Fitting a nanobody to an arginine-rich site on a RES domain protein

The target is a RES domain-containing protein from Alphaproteobacteria. Its site mixes positively charged arginines with greasy leucines and aromatic rings, so a binder must accommodate charge and nonpolar surface side by side. All structures and binding changes described here are computed predictions, not experimental observations.

Target sequence: MMPPSRKPRDNDLIDALEASEKIIYDGRVWRVLRAGRDSLAGSRPQGRWDDGSFDVLYTAREADGALAEIYFHLMRGQPVFPSRMEFTLAEISLNLKRALKLADLAALDSLGVDTGNYGRAHFARRLTEYTRTQEIAETAHFLDFDGLIVPNARWDCDNVVIFTGRVGPEAISTIAEQSPVDWEAWKQRANFP

Starting nanobody: QVQLVESGGGLVQAGGSLRLSCAASGFTLSGFAVGWYRQAPGKEREFVAAINDYYDKTYYADSVKGRFTISRDNAKNTVYLQMNSLKPEDTAVYYCAVKDPYDSPDSKDADYWGQGTQVTVSS

Predicted complex (target, then binder):
């Protein structure tokens, strides 16, 4: 038998995730996306929790959490937000039947995530963090979890990363959309310095 | 006004090289993933290369991998596409675009497009 052409998975990680309790998530999530895009379409952005090998949908358990993640992502090093780039805030109904909950920094640390500056690490340290978080997400997907519940890096809430290939059409639907997002009004309400 | 302006296109012999530039004005590129796309006459626009907004990871279409290199210079607010070993099938209008943070690197969709620059590779 020829050896596989890709990296072997971390067996200790597999064992840790197999030992983890599977939970049900039945509730609402929020997502910020470009106006005119399908709010339920999965993608492979190779962000914190996907390595590009499967489709994901990044959401937050609170609207402000979804807004904060996009705002800080786009505003780092940006003095001006382009006015012609419009965003939609989508409210989504979600039922995950087999989610993996890693909802605090201790859980992430126990799996080898560098949690010292979660979401705020310097560019080079962000690569190191993302290597491990992407490995965790791929392993969870391999083990048939349908999503992750993880800390939001910018707001005091959870994110829900949906493995869209594991979720049937009756388990996810758009409840409402608000477009366009008024970033200046939100920034003032959120009381940024 | 917000603009992306491509430059560096032209006519080149097969096997030659060109460097395309994508300069932004009216906003700063450093927070955005940027992609290069191309469209030949009568064909749909296709993905060529992308550079992400987190740690400058690069992505390439299979047809250009090993020949093309995307890079970013945030001090100049510019993204480049170095095209080597050019082939007649690389002939197209090349566009740069700013990508949504949640777009796949190779997605055909992007948020904001430049006007394009023509590249013609003669045999």

Numbering is sequential along each chain, with no antibody scheme. Mutations are always in the nanobody, and each mutant is compared with the parent, the best design so far.

1. P101L replaces a CDR3 proline that rests against the target's helical H73 and L74. The mutant is far inferior by the score and has no reliable binding pose. Leucine is also nonpolar, so the likely problem is its larger size or the loss of proline's restraint on the loop.

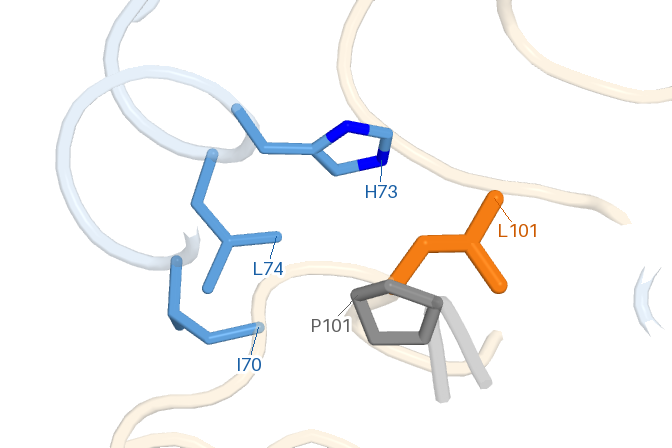
P101L beside target I70, H73 and L74, with the old side chain gray, the new one orange and target residues blue. Only one of the repeated predictions is pictured each time, with dashes for its possible hydrogen bonds; only those that persist from model to model count as bonds in the text.

2. Y102E/Y112H changes two CDR3 tyrosines. Y102 lies against target Y58 and I70 and makes a backbone hydrogen bond to S43, while Y112 touches and hydrogen-bonds to target R84. By the score the pair is far inferior, with no dependable placement. Putting a charge against I70 may be costly, but either mutation could be responsible.

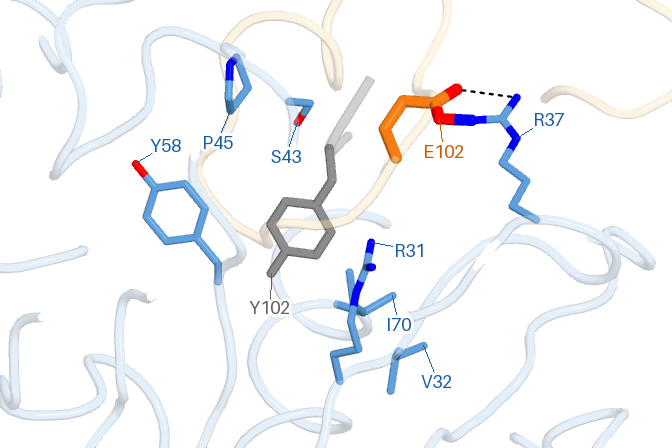
Y102E with target R37, S43, Y58 and I70.

3. Y54L removes a CDR2 ring that contacts target G47, H73, R126 and Y130. Mutant and parent are about level by the score, and the parent stays. Leucine keeps the H73 contact and a backbone hydrogen bond to R126, while the neighboring Y55 trades target L127 for P45, Q46 and G47. That shift may offset the lost ring.

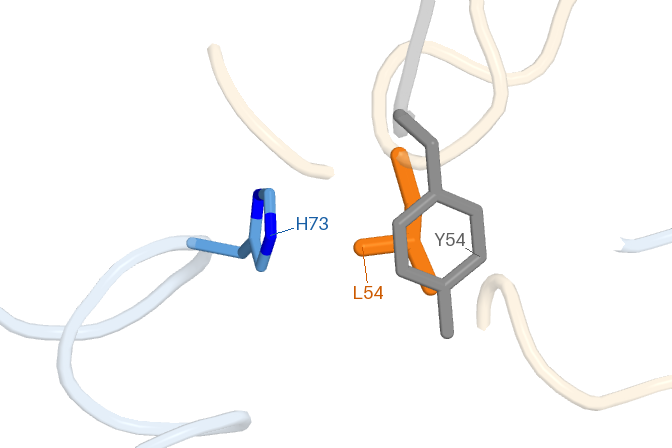
Y54L next to target H73.

4. Y54L/Y102G/S104E repeats the leucine, strips the side chain that meets target Y58 and I70, and replaces a CDR3 serine hydrogen-bonded to the backbone of target R44. The result is far inferior by the score, and the model cannot place it with confidence. Since Y54L alone is tolerated, suspicion falls on the CDR3 changes.

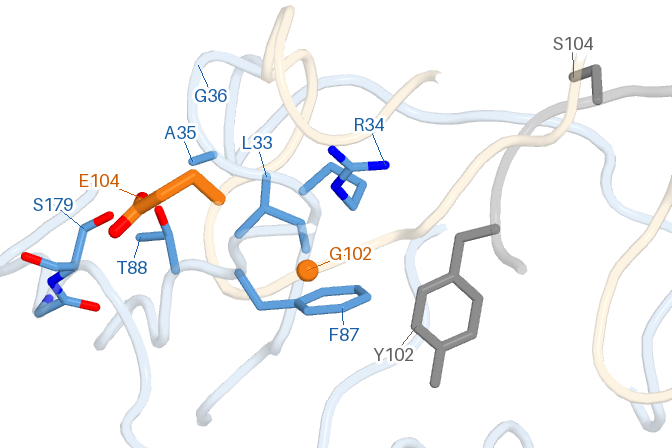
S104E and Y102G with target L33, R34, A35 and F87.

5. S30D/S104P alters a CDR1 serine with no lasting target contact and the serine beside target R44. This mutant also proves far inferior by the score, without a credible pose. Proline has neither a hydroxyl nor a backbone NH to donate a hydrogen bond, which could matter here, although S30D may contribute.

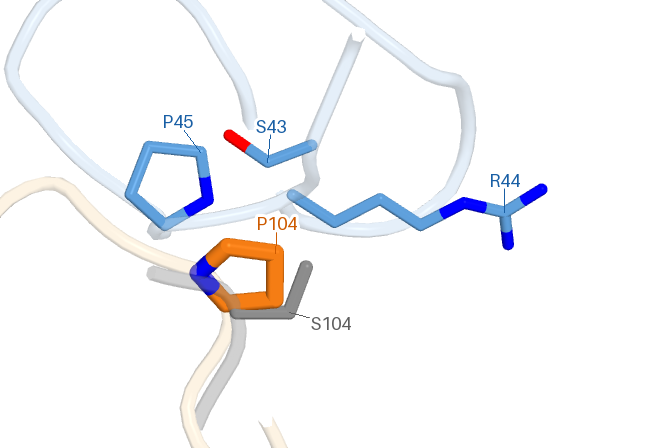
S104P against target S43, R44 and P45.

6. Y55F/S104R takes the hydroxyl from a CDR2 ring lying on target F123 and L127, and again replaces the partner of target R44. By the score it is far inferior, and its binding mode is uncertain. A long cation may be unwelcome beside R44, though the two mutations are not separated.

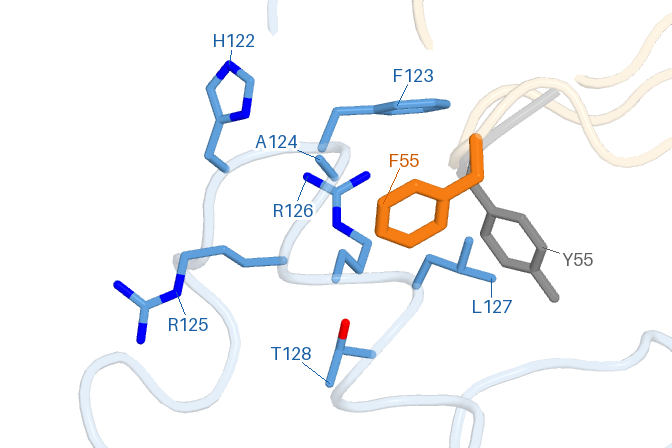
Y55F with target F123, R126 and L127.

7. Y55N/D100N/Y102F alters the rings on target F123/L127 and Y58/I70, and neutralizes a CDR3 aspartate touching target R34. The combination is far inferior by the score, with no trustworthy pose. Lost packing, lost charge or the missing Y102 hydroxyl could each be at fault.

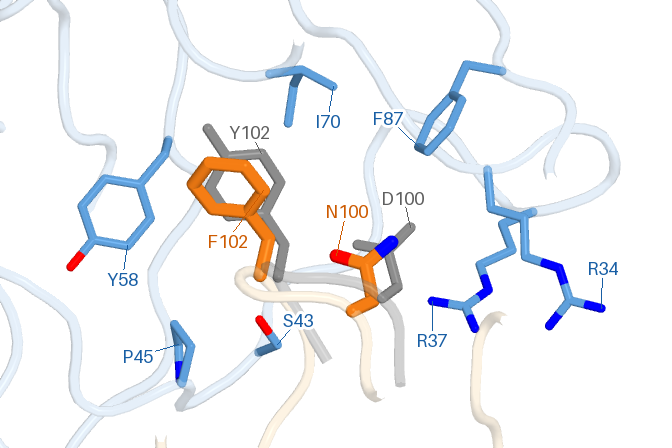
Y102F and D100N among target R34, R37, Y58 and I70.

8. S30H/Y54W enlarges the free CDR1 serine and the ring that meets target G47, H73, R126 and Y130. The mutant is superior by the score and becomes the parent. H30 grazes target F123, and W54 contacts G47, H73 and Y130 but loses the backbone bond to R126. New hydrogen bonds join the nanobody's G31 backbone to H73 and its Y55 to the backbone of target Q46. The larger ring may seat both loops better, but the credit belongs to the pair.

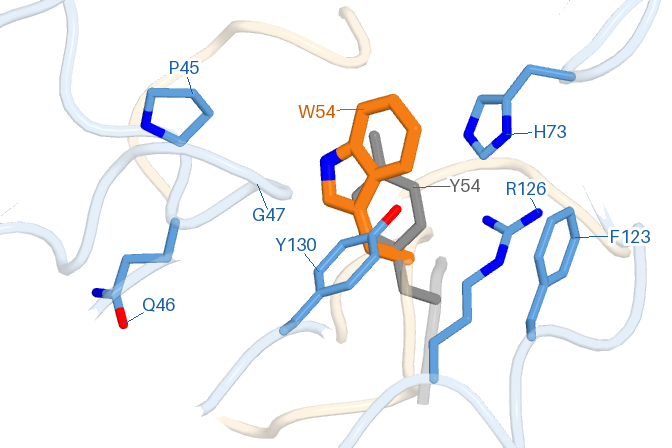
Y54W with target G47, H73, R126 and Y130.

9. F32Y/Y102T/D111S changes a CDR1 ring on target L74 and M85, the tyrosine on target Y58, and a CDR3 aspartate salt-bridged to target R34 and R37. Far inferior by the score, the mutant finds no convincing pose. Threonine may be too small to stand in for Y102, but its effect is entangled with the others.

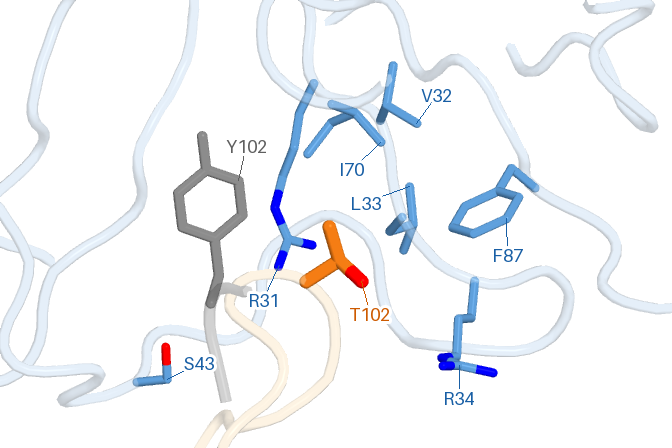
Y102T near target R34, S43 and I70.

10. H30D/G31S/F32Y rewrites the CDR1 stretch that brushes target F123, hydrogen-bonds to H73 and covers L74 and M85. The score is essentially unchanged, so the parent is retained. Y32 keeps its packing and adds a hydrogen bond to the L74 backbone. However, D30 makes no steady contact, S31 only skims H73, L74 and Q78, and the nanobody's D100 leaves target R34. Gains and losses may cancel.

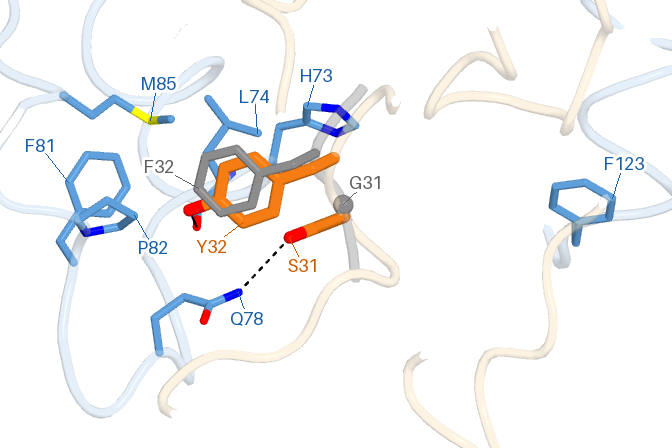
F32Y and G31S with target H73, L74, Q78 and M85.

11. P105S/D111Q/Y112N replaces a CDR3 proline lightly touching target R44, P45 and Q46, the aspartate paired with R34 and R37, and the ring on R84. The score marks it as far inferior, and no pose is reliable. Loop rigidity, charge and aromatic packing are all reduced together, leaving the cause unresolved.

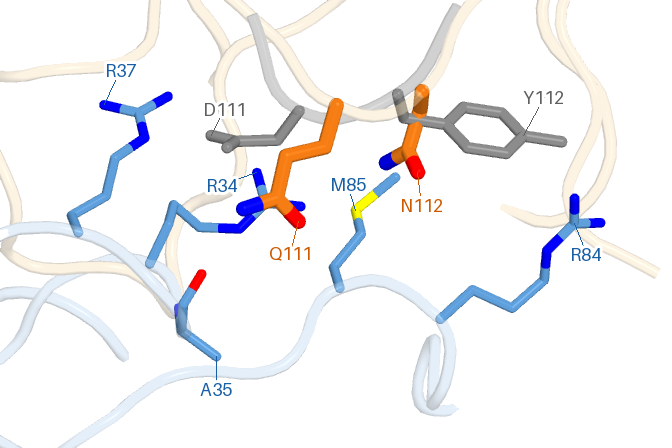
D111Q and Y112N beside target R34, R37, R84 and M85.

12. D111I exchanges the aspartate bridging target R34 and R37 for a branched hydrocarbon. It is superior by the score and is carried forward. I111 packs against R34 and M85, and the nanobody's D109 now pairs with R37, although its D53 loses hold of target H73. The salt bridges at 111 are thus dispensable, probably because isoleucine adds nonpolar contact while another acid covers R37.

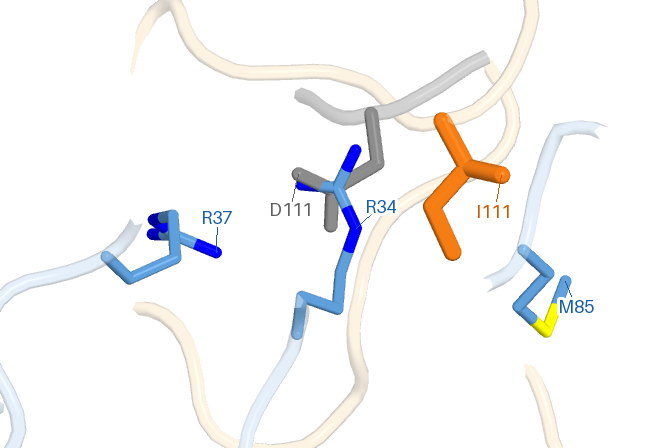
D111I with target R34, R37 and M85.

13. Y102F/A110L removes the hydroxyl from the ring on target Y58 and I70, and enlarges a CDR3 alanine just touching target R34. The mutant is far inferior by the score and cannot be confidently positioned. The hydroxyl may matter or leucine may crowd the loop; the contacts do not settle it.

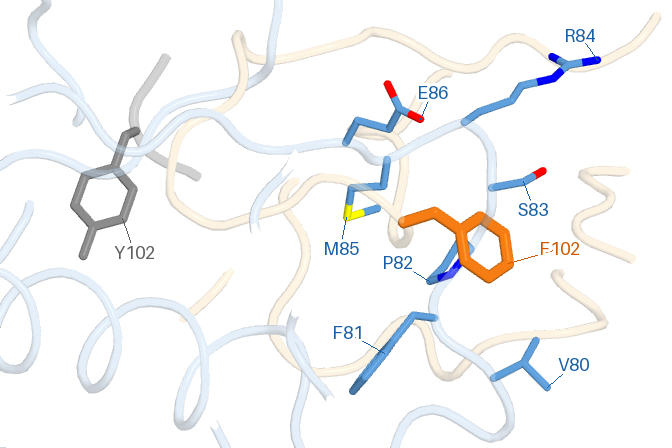
Y102F with target F81, R84 and M85.

14. P101V puts a small branched residue in place of the proline on target H73 and L74. By the score it is inferior. Valine makes only glancing contact with P45 and H73 and loses L74. Together with P101L, this suggests that proline's shape and rigidity count for more than hydrophobicity alone.

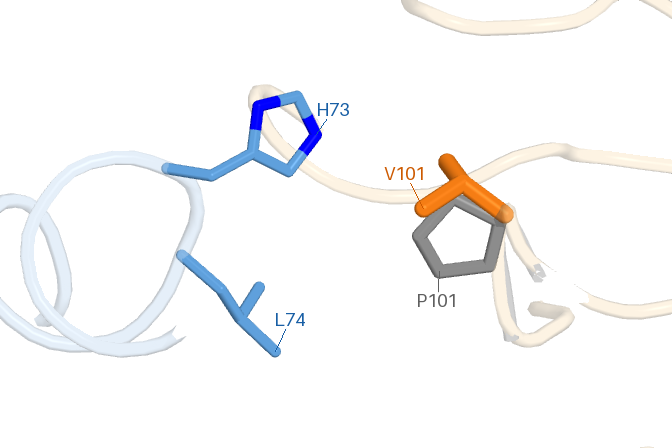
P101V beside target H73 and L74.

15. G31A/A33K/Y59V changes the glycine whose backbone bonds to target H73, a CDR1 alanine without a steady partner, and a CDR2 ring on target Q46. The mutant is far superior by the score and replaces the parent. A31 keeps the H73 bond, while K33 lies along target P45 and hydrogen-bonds to its backbone. V59 hardly reaches Q46, but the nanobody's N52 now bonds to it, and D53 regains H73. Meanwhile W54 loses G47 and Y130, and I111 loses R34. Lysine's reach to a backbone carbonyl is a plausible source of the gain, though no mutant isolates it.

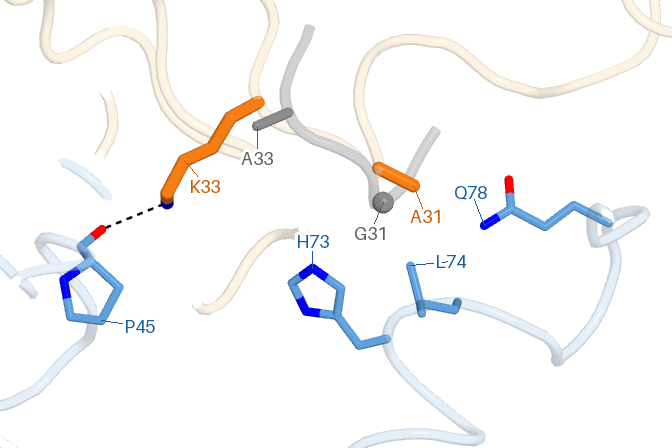
G31A and A33K with target P45, H73, L74 and Q78.

The best design carries S30H/G31A/A33K/Y54W/Y59V/D111I. It is far superior to the start by the score, and its interface is predicted with confidence.

Final nanobody: QVQLVESGGGLVQAGGSLRLSCAASGFTLHAFKVGWYRQAPGKEREFVAAINDWYDKTVYADSVKGRFTISRDNAKNTVYLQMNSLKPEDTAVYYCAVKDPYDSPDSKDAIYWGQGTQVTVSS

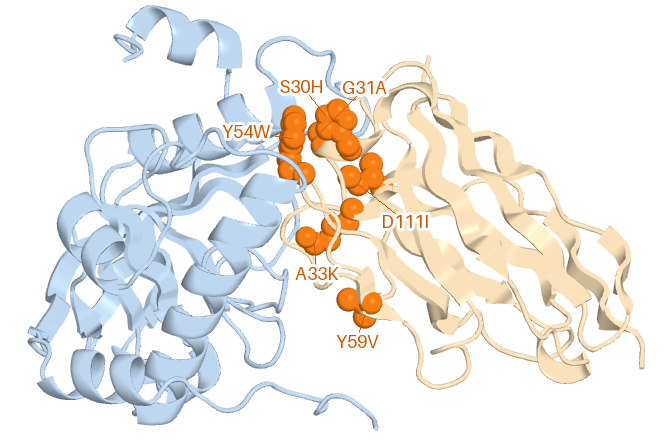
The final complex, with the target pale blue, the nanobody pale orange and side chains that differ from the start as orange spheres.

The predictions favor a binder that surrounds target H73 and L74, using proline at 101, an aromatic at 32 and hydrogen bonds from A31, D53 and W54. Rings at 54 and 55 cover the target's F123 to Y130 stretch, although leucine is tolerated at 54. The target's S43 to Q46 loop takes hydrogen bonds, many to its backbone, from nanobody K33, N52, Y55, Y102 and S104. Acids at 100, 103 and 109 meet target R34 and R37, leaving 111 free to be nonpolar against M85, while Y112 packs on target F81 and R84.

The clearest thing to avoid is replacing P101 with leucine or valine. Tyrosine 102 and serine 104 are also best kept: every mutant altering either is predicted to be far inferior, though each carries other mutations as well.